Side-chain changes in a minibinder designed against Vibrio ribosome recycling factor

The target is ribosome recycling factor from Vibrio.

Target sequence: MLSVQLNSFVHRVADKQHVLSLVQACGVSLKRIRRSRHWLLSGEEQNLRQLHQQLSADYYWIQLAIEKQLPAPKATPAEVIAQHPGISALALVDMCGCSLSEARQAIDLAEGFE

Starting binder sequence: QQQEQENHRLFQYYLDILAEIESSPFRYFMMRIFMQMLSERGMPKELEKMERVARNVREEDQEEEQEEQEEQQQNQ

The two are predicted to dock like this:
Amino acid sequence: MLSVQLNSFVHRVADKQHVLSLVQACGVSLKRIRRSRHWLLSGEEQNLRQLHQQLSADYYWIQLAIEKQLPAPKATPAEVIAQHPGISALALVDMCGCSLSEARQAIDLAEGFE
Amino acid sequence: QQQEQENHRLFQYYLDILAEIESSPFRYFMMRIFMQMLSERGMPKELEKMERVARNVREEDQEEEQEEQEEQQQNQ
């Protein structure tokens, strides 16, 4: 769960309802901070990345705010296995943010290397 | 085409200025100035958009004022 503050949201957006609908469609929450003109955008990393991709250039300031809060891209399972031979599937999920199924598949591929 | 892109840039610039104004009375004054300038320049699309922003800001200011009054009553 990541939080992104959007300063003076309604002052900078002509079509407020369009943005609210788009945010909701991406599975992200956008709510005004009580007693403030600032709004809080809250969501999972993948949903925020989807919102970032779908926002038009008219909302570049929202895209920049999201970019500042997004963590750096995680290493791929193959890259982590190469650096940590014998790593468990659970540790791989934690490091890469992949599913357990994806982690097991990556380990199986690395062990079956020929 | 190029004119529409320039009109959009000017509109966004006005919104950026408004977002930095902390004083509500001064912000409303500047909104009226920008609307007059958009009207004089013959930019009806941007004028309509500014009118929407002004309505949304007014509604939000009313919400903020109500929230402040509620807090004061709870603290009595």

All structures and binding outcomes described here are computational predictions, not measurements.

The first variant makes the binder changes F11→Y and A19→G in helix 1. F11 rests against target A14, while A19 lies against target R12 and forms backbone hydrogen bonds to target S8 and R37. The variant ranks lower than the start, which remains the working design. Y11 only grazes target A14, and G19 keeps just the bond to target S8. Reduced packing at either position could be responsible.

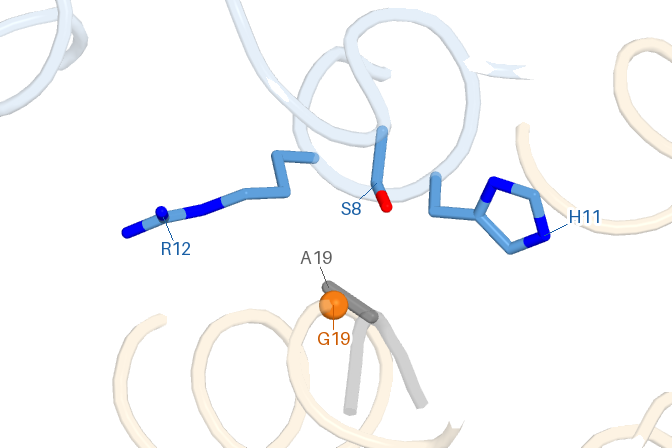
A19→G near target S8, H11 and R12, with the old side chain in gray, the new in orange and target residues in blue. Throughout, dashed lines are the polar contacts of just the one model drawn; the discussion ignores those that don't recur across predictions.

In helix 3, V53→A shortens a side chain seated against target H11 and A14, and E71→M replaces a glutamate salt-bridged to target R35. The calculation disfavors the pair. A53 merely brushes target V13, and M71 lies along target R35 without pairing with its charge. The lost packing and the lost salt bridge are both plausible costs.

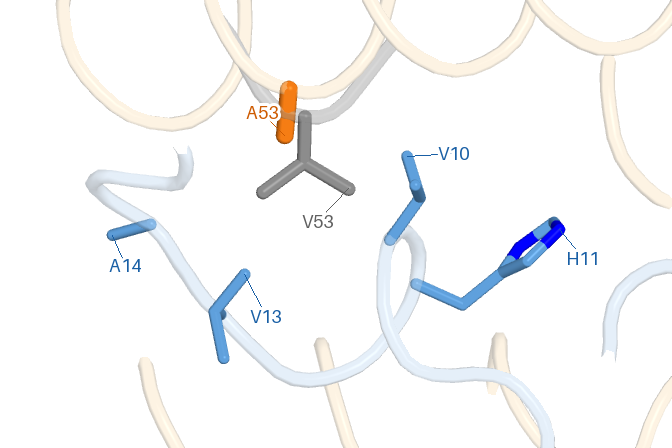
V53→A beside target V10, H11, V13 and A14.

H8→N and Q12→L alter helix 1 opposite target D58, which H8 leans on and hydrogen-bonds to, and which Q12 scarcely reaches. This variant comes out ahead, and both changes enter the working design. N8 keeps the hydrogen bond with a smaller side chain, and L12 remains a marginal contact. These contacts do not explain the gain.

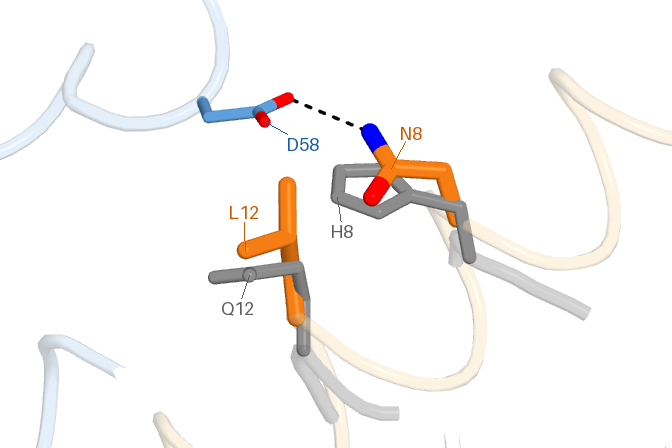
H8→N and Q12→L with target D58.

E67→D and E71→K affect two helix 3 glutamates facing a cluster of arginines. E67 forms a salt bridge with target R32, lies against target R34 and R35, and hydrogen-bonds to the latter's backbone. E71 pairs with target R34 and R35. The combination is predicted to be severely damaging. D67 hardly reaches target R32, and K71 puts a positive charge near target R35. Shorter reach and repulsion may both contribute.

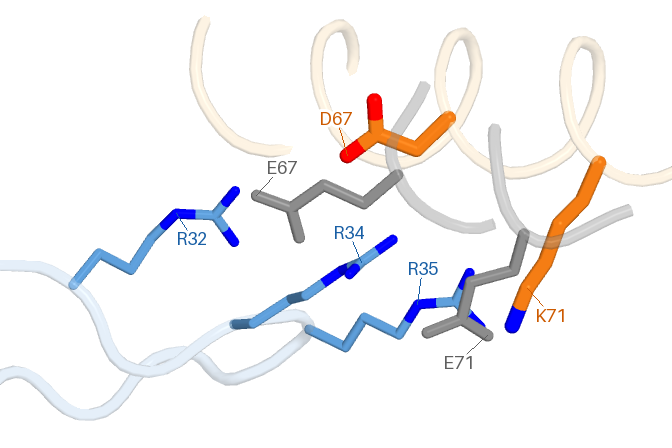
E67→D and E71→K facing target R32, R34 and R35.

I21→E replaces a binder loop residue with a backbone hydrogen bond to target R37, and V57→M replaces a helix 3 residue resting on target V10 and H11. The variant falls behind the working design. E21 loses the bond, and M57 retains only target H11. A compact, branched valine may fit this surface better, although the loop change could equally be the cause.

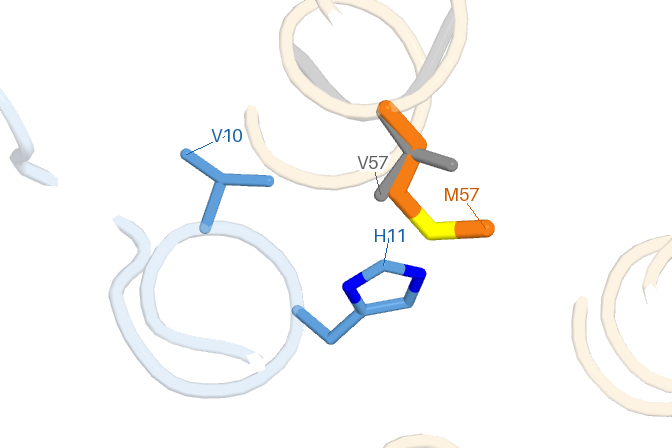
V57→M next to target V10 and H11.

The next variant combines I21→V, at the same loop contact with target R37, and E67→R, at the glutamate paired with target R32. It ranks far lower. V21 preserves the backbone bond, but R67 brings like charge close to target R32, and binder E63 loses its own bridge to that arginine. Charge reversal is the likelier cause.

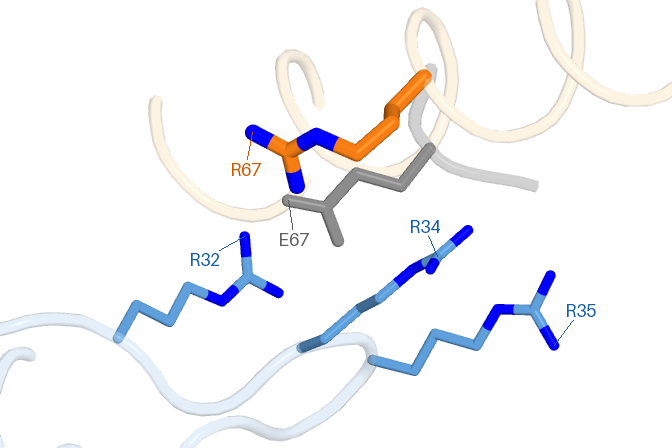
E67→R facing target R32, R34 and R35.

E63→L and E67→A exchange both salt-bridge partners of target R32 for nonpolar residues. This is strongly disfavored by the calculation. L63 and A67 make only glancing contact with target R32 and R35, respectively, and the bridge from binder E70 to target R34 disappears. Removing these acids appears costly even when no positive charge is added.

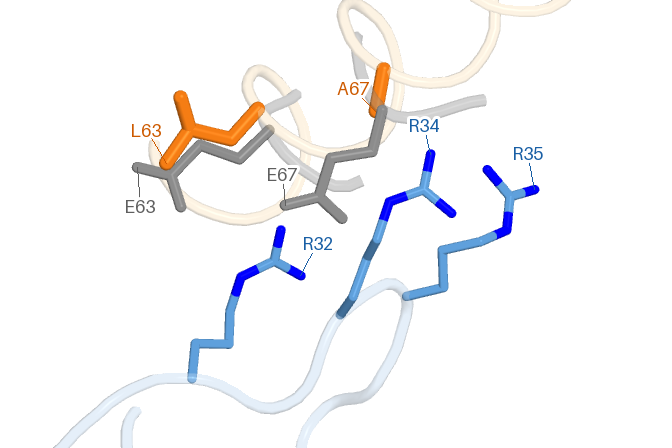
E63→L and E67→A with target R32, R34 and R35.

I21→S is paired with E63→P, changing the loop residue bonded to target R37 and one partner of target R32. The prediction puts this variant far behind. S21 keeps its backbone bond, whereas P63 has no stable target contact. Binder E67 also loses its bridge to target R32, although binder E60 gains one. Proline removes a charge and lacks the backbone NH used in helical hydrogen bonding, so it may distort helix 3.

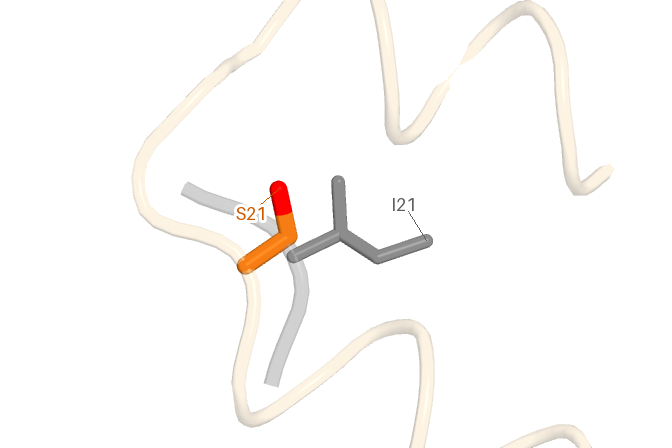
I21→S, with no target residue near enough to be drawn.

F11→W enlarges the ring against target A14, while E22→M replaces a loop residue in faint contact with target R37. Together they rank much lower. W11 still meets target A14, and M22 settles against target S8, H11, R37 and H38, with a backbone bond to that arginine. However, binder A19 and I21 lose their backbone bonds to it, and binder D16 loses a hydrogen bond to target Y60. The added packing may come at the price of displacing existing interactions.

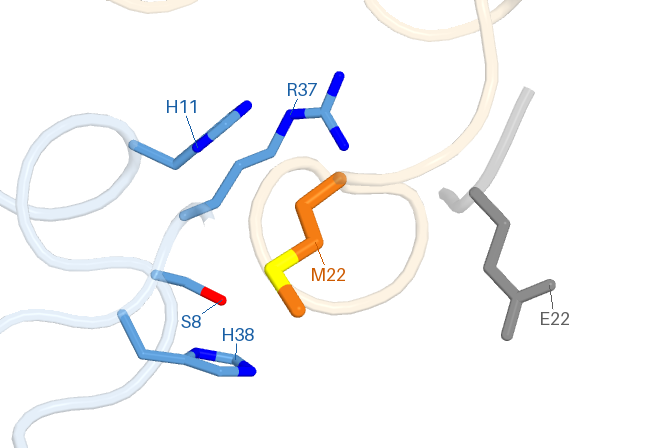
E22→M among target S8, H11, R37 and H38, with the old binder superimposed on the new pose.

E22→Q neutralizes the same loop residue near target R37, and V53→L lengthens the side chain against target H11 and A14. The variant is disfavored. Q22 stays peripheral, and L53 contacts target H11 but no longer A14. Together with the earlier alanine, this suggests that valine is a suitable size at position 53, though neither replacement is tested alone.

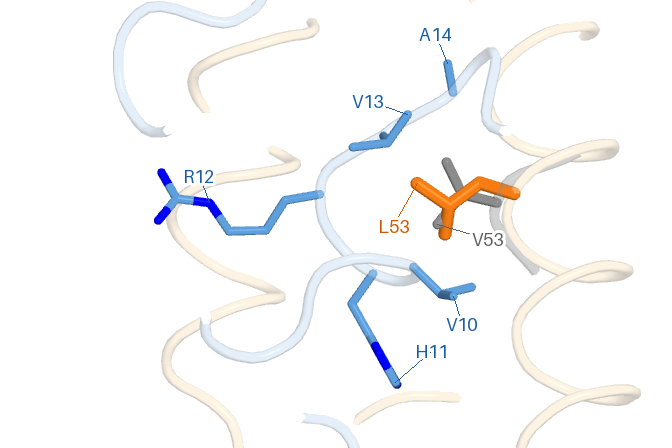
V53→L beside target residues V10 through A14.

L18→P in helix 1 and E68→D in helix 3 change residues that only skim target H11 and R35, respectively. They are predicted to be highly damaging. No reliable arrangement of the complex emerges, so new contacts cannot be assigned. Disruption of helix 1 by proline is a reasonable but unconfirmed explanation.

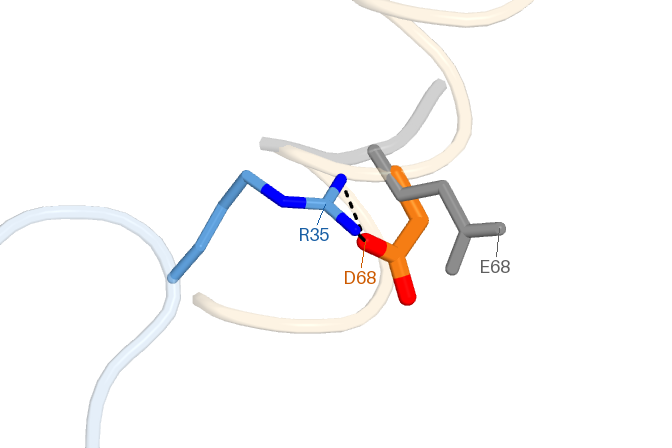
E68→D near target R35.

F11→Y returns, now with E67→K, altering the ring on target A14 and the glutamate spanning target R32, R34 and R35. This variant comes out far behind. Y11 again has little contact with target A14, and K67 sets its positive charge near target R32. Binder E63 and E70 also lose their salt bridges, which suggests that E67 helps hold its neighbors in register.

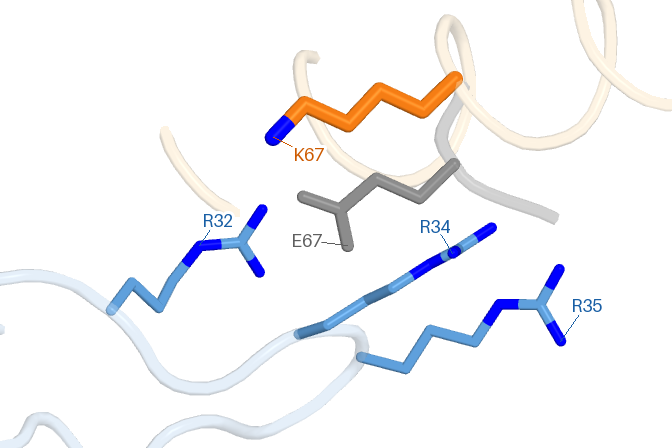
E67→K facing target R32, R34 and R35.

L15→K puts a charge where leucine lies against target R12, and E71→D shortens the acid paired with target R34 and R35. The calculation strongly disfavors the combination. K15 still touches target R12 and adds a hydrogen bond to its backbone, and D71 keeps both bridges, while binder D16 loses its bond to target Y60. The contacts do not readily account for so large a drop, although lysine beside an arginine may carry an electrostatic cost.

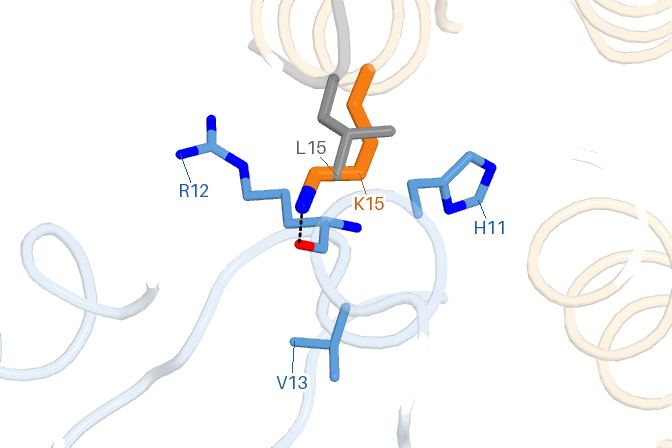
L15→K beside target H11, R12 and V13.

A19→G is next combined with E64→Q. In the working design, A19 touches target R12 and has a backbone bond to target R37, and E64 lies against target R35. The pair is predicted to be advantageous and is carried forward. G19 bonds through the backbone to target S8, Q64 contacts target R35 and S36, and binder E60 gains a salt bridge with target R32. Since A19→G also appears in the lower-ranking first variant, Q64 may be the helpful change, but the differing partners and backgrounds leave this open.

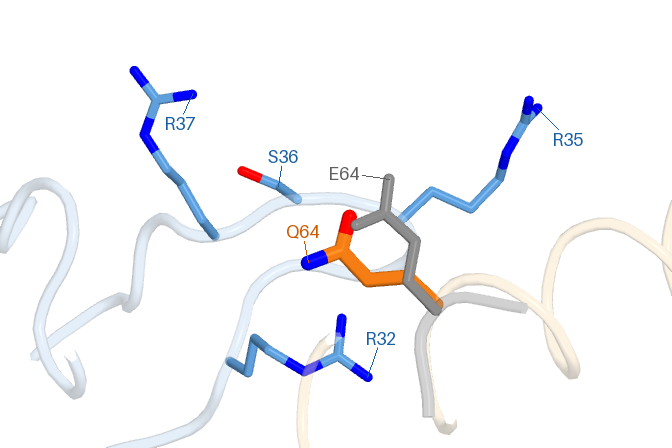
E64→Q with target R32, R35, S36 and R37.

I21→V and E60→D each shorten a side chain by one carbon. I21 now only grazes target R37, whereas E60 rests on target V10, pairs with target R32 and hydrogen-bonds to target W39. The variant ranks lower. V21 remains marginal, and D60 keeps the valine contact and salt bridge but loses its packing against target R32 and its bond to target W39. Glutamate's length probably lets it serve all these partners at once.

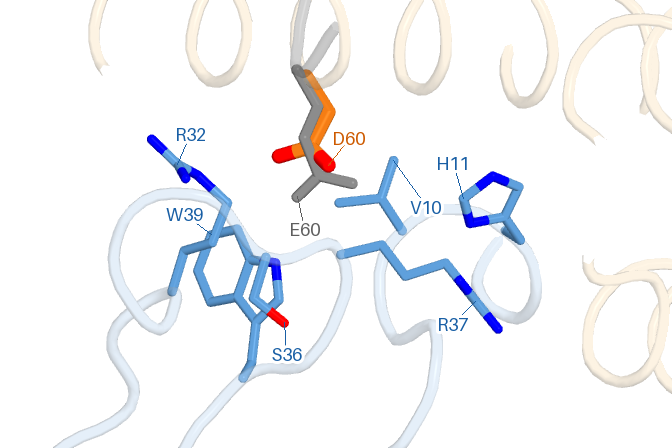
E60→D among target V10, H11, R32, S36, R37 and W39.

L15→T and G19→T place threonines in helix 1, where L15 contacts target R12 and G19 bonds to target S8. The result comes out behind in the prediction. T15 keeps its contact, and T19 touches target S8 and R12 with a backbone bond to target R37. Elsewhere, binder F11 and L12 lose their packing on target A14 and D58, and binder E60 loses its salt bridge. Threonine's branched side chain, less suited to helices, may shift how the binder sits.

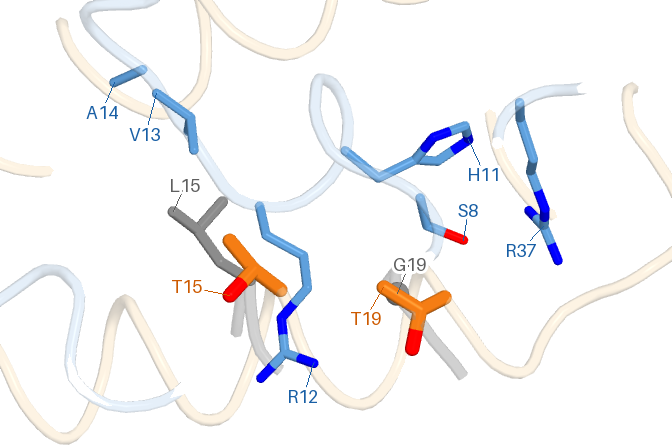
L15→T and G19→T near target S8, H11, R12, V13, A14 and R37.

L18→S replaces a residue in slight contact with target H11, and E71→Y replaces the glutamate bridged to target R35. The changes are predicted to be tolerated, ranking about level with the working design, and are not adopted. S18 stays at the margin, while Y71 lies against target R35. Contact between an aromatic ring and arginine may compensate for the lost salt bridge.

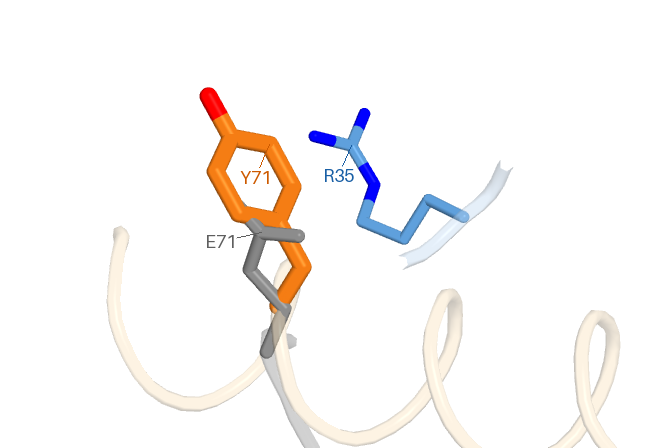
E71→Y beside target R35.

E71→Y, again at the bridge to target R35, is also combined with D16→S, which replaces a helix 1 acid paired with target R12 and hydrogen-bonded to target Y60. This variant ranks higher and becomes the working design. S16 only brushes target R12, Y71 rests on target R35, and target R37 gains a salt bridge from binder E22 and packing from binder E60. Comparison with the preceding variant points to S16 or to keeping L18. The new contacts with target R37 may outweigh those surrendered.

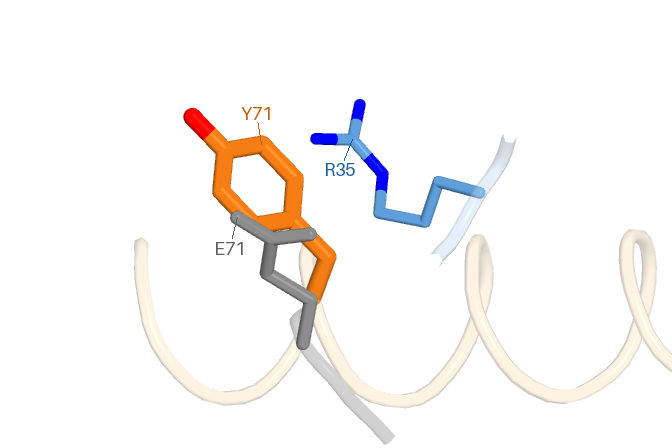
E71→Y with target R35.

This last design is the best overall and ranks far above the start, with a confidently predicted interface. It carries H8→N, Q12→L, D16→S, A19→G, E64→Q and E71→Y.

Final binder sequence: QQQEQENNRLFLYYLSILGEIESSPFRYFMMRIFMQMLSERGMPKELEKMERVARNVREEDQEQEQEEQEYQQQNQ

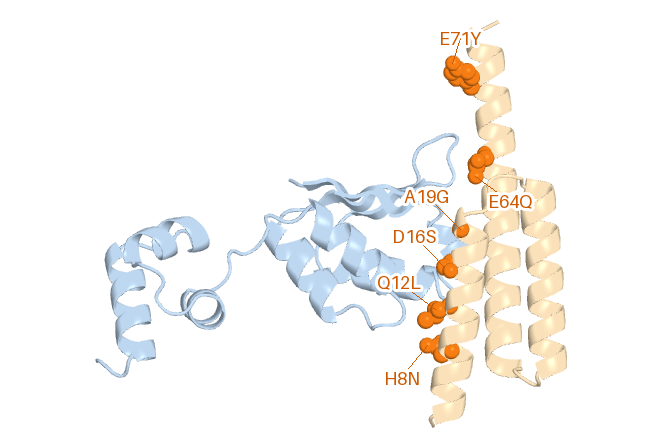
The final complex, with the target in pale blue, the binder in pale orange and side chains that differ from the start as orange spheres.

The predictions favor a binder that presents an acidic helix to target R32, R34 and R35, using glutamates at 60, 63 and 67, supported by those at 68 and 70. Every variant replacing binder E67 ranks far lower, and length appears to matter along with charge at 60 and 67. Not every position needs an acid, since glutamine at 64 and tyrosine at 71 are accommodated.

Around target V10 through A14, the favored designs retain nonpolar packing from binder F11, L15, V53 and V57. Binder N8 and L12 offer target D58 a hydrogen bond and a packing surface, while G19, I21 and E22 engage target R37 through backbone bonds and a salt bridge. The calculation disfavors variants that put positive charge beside the target's arginines, insert proline into the helices, or resize the nonpolar contact residues. Because all changes are made in pairs, these preferences for individual positions remain inferences.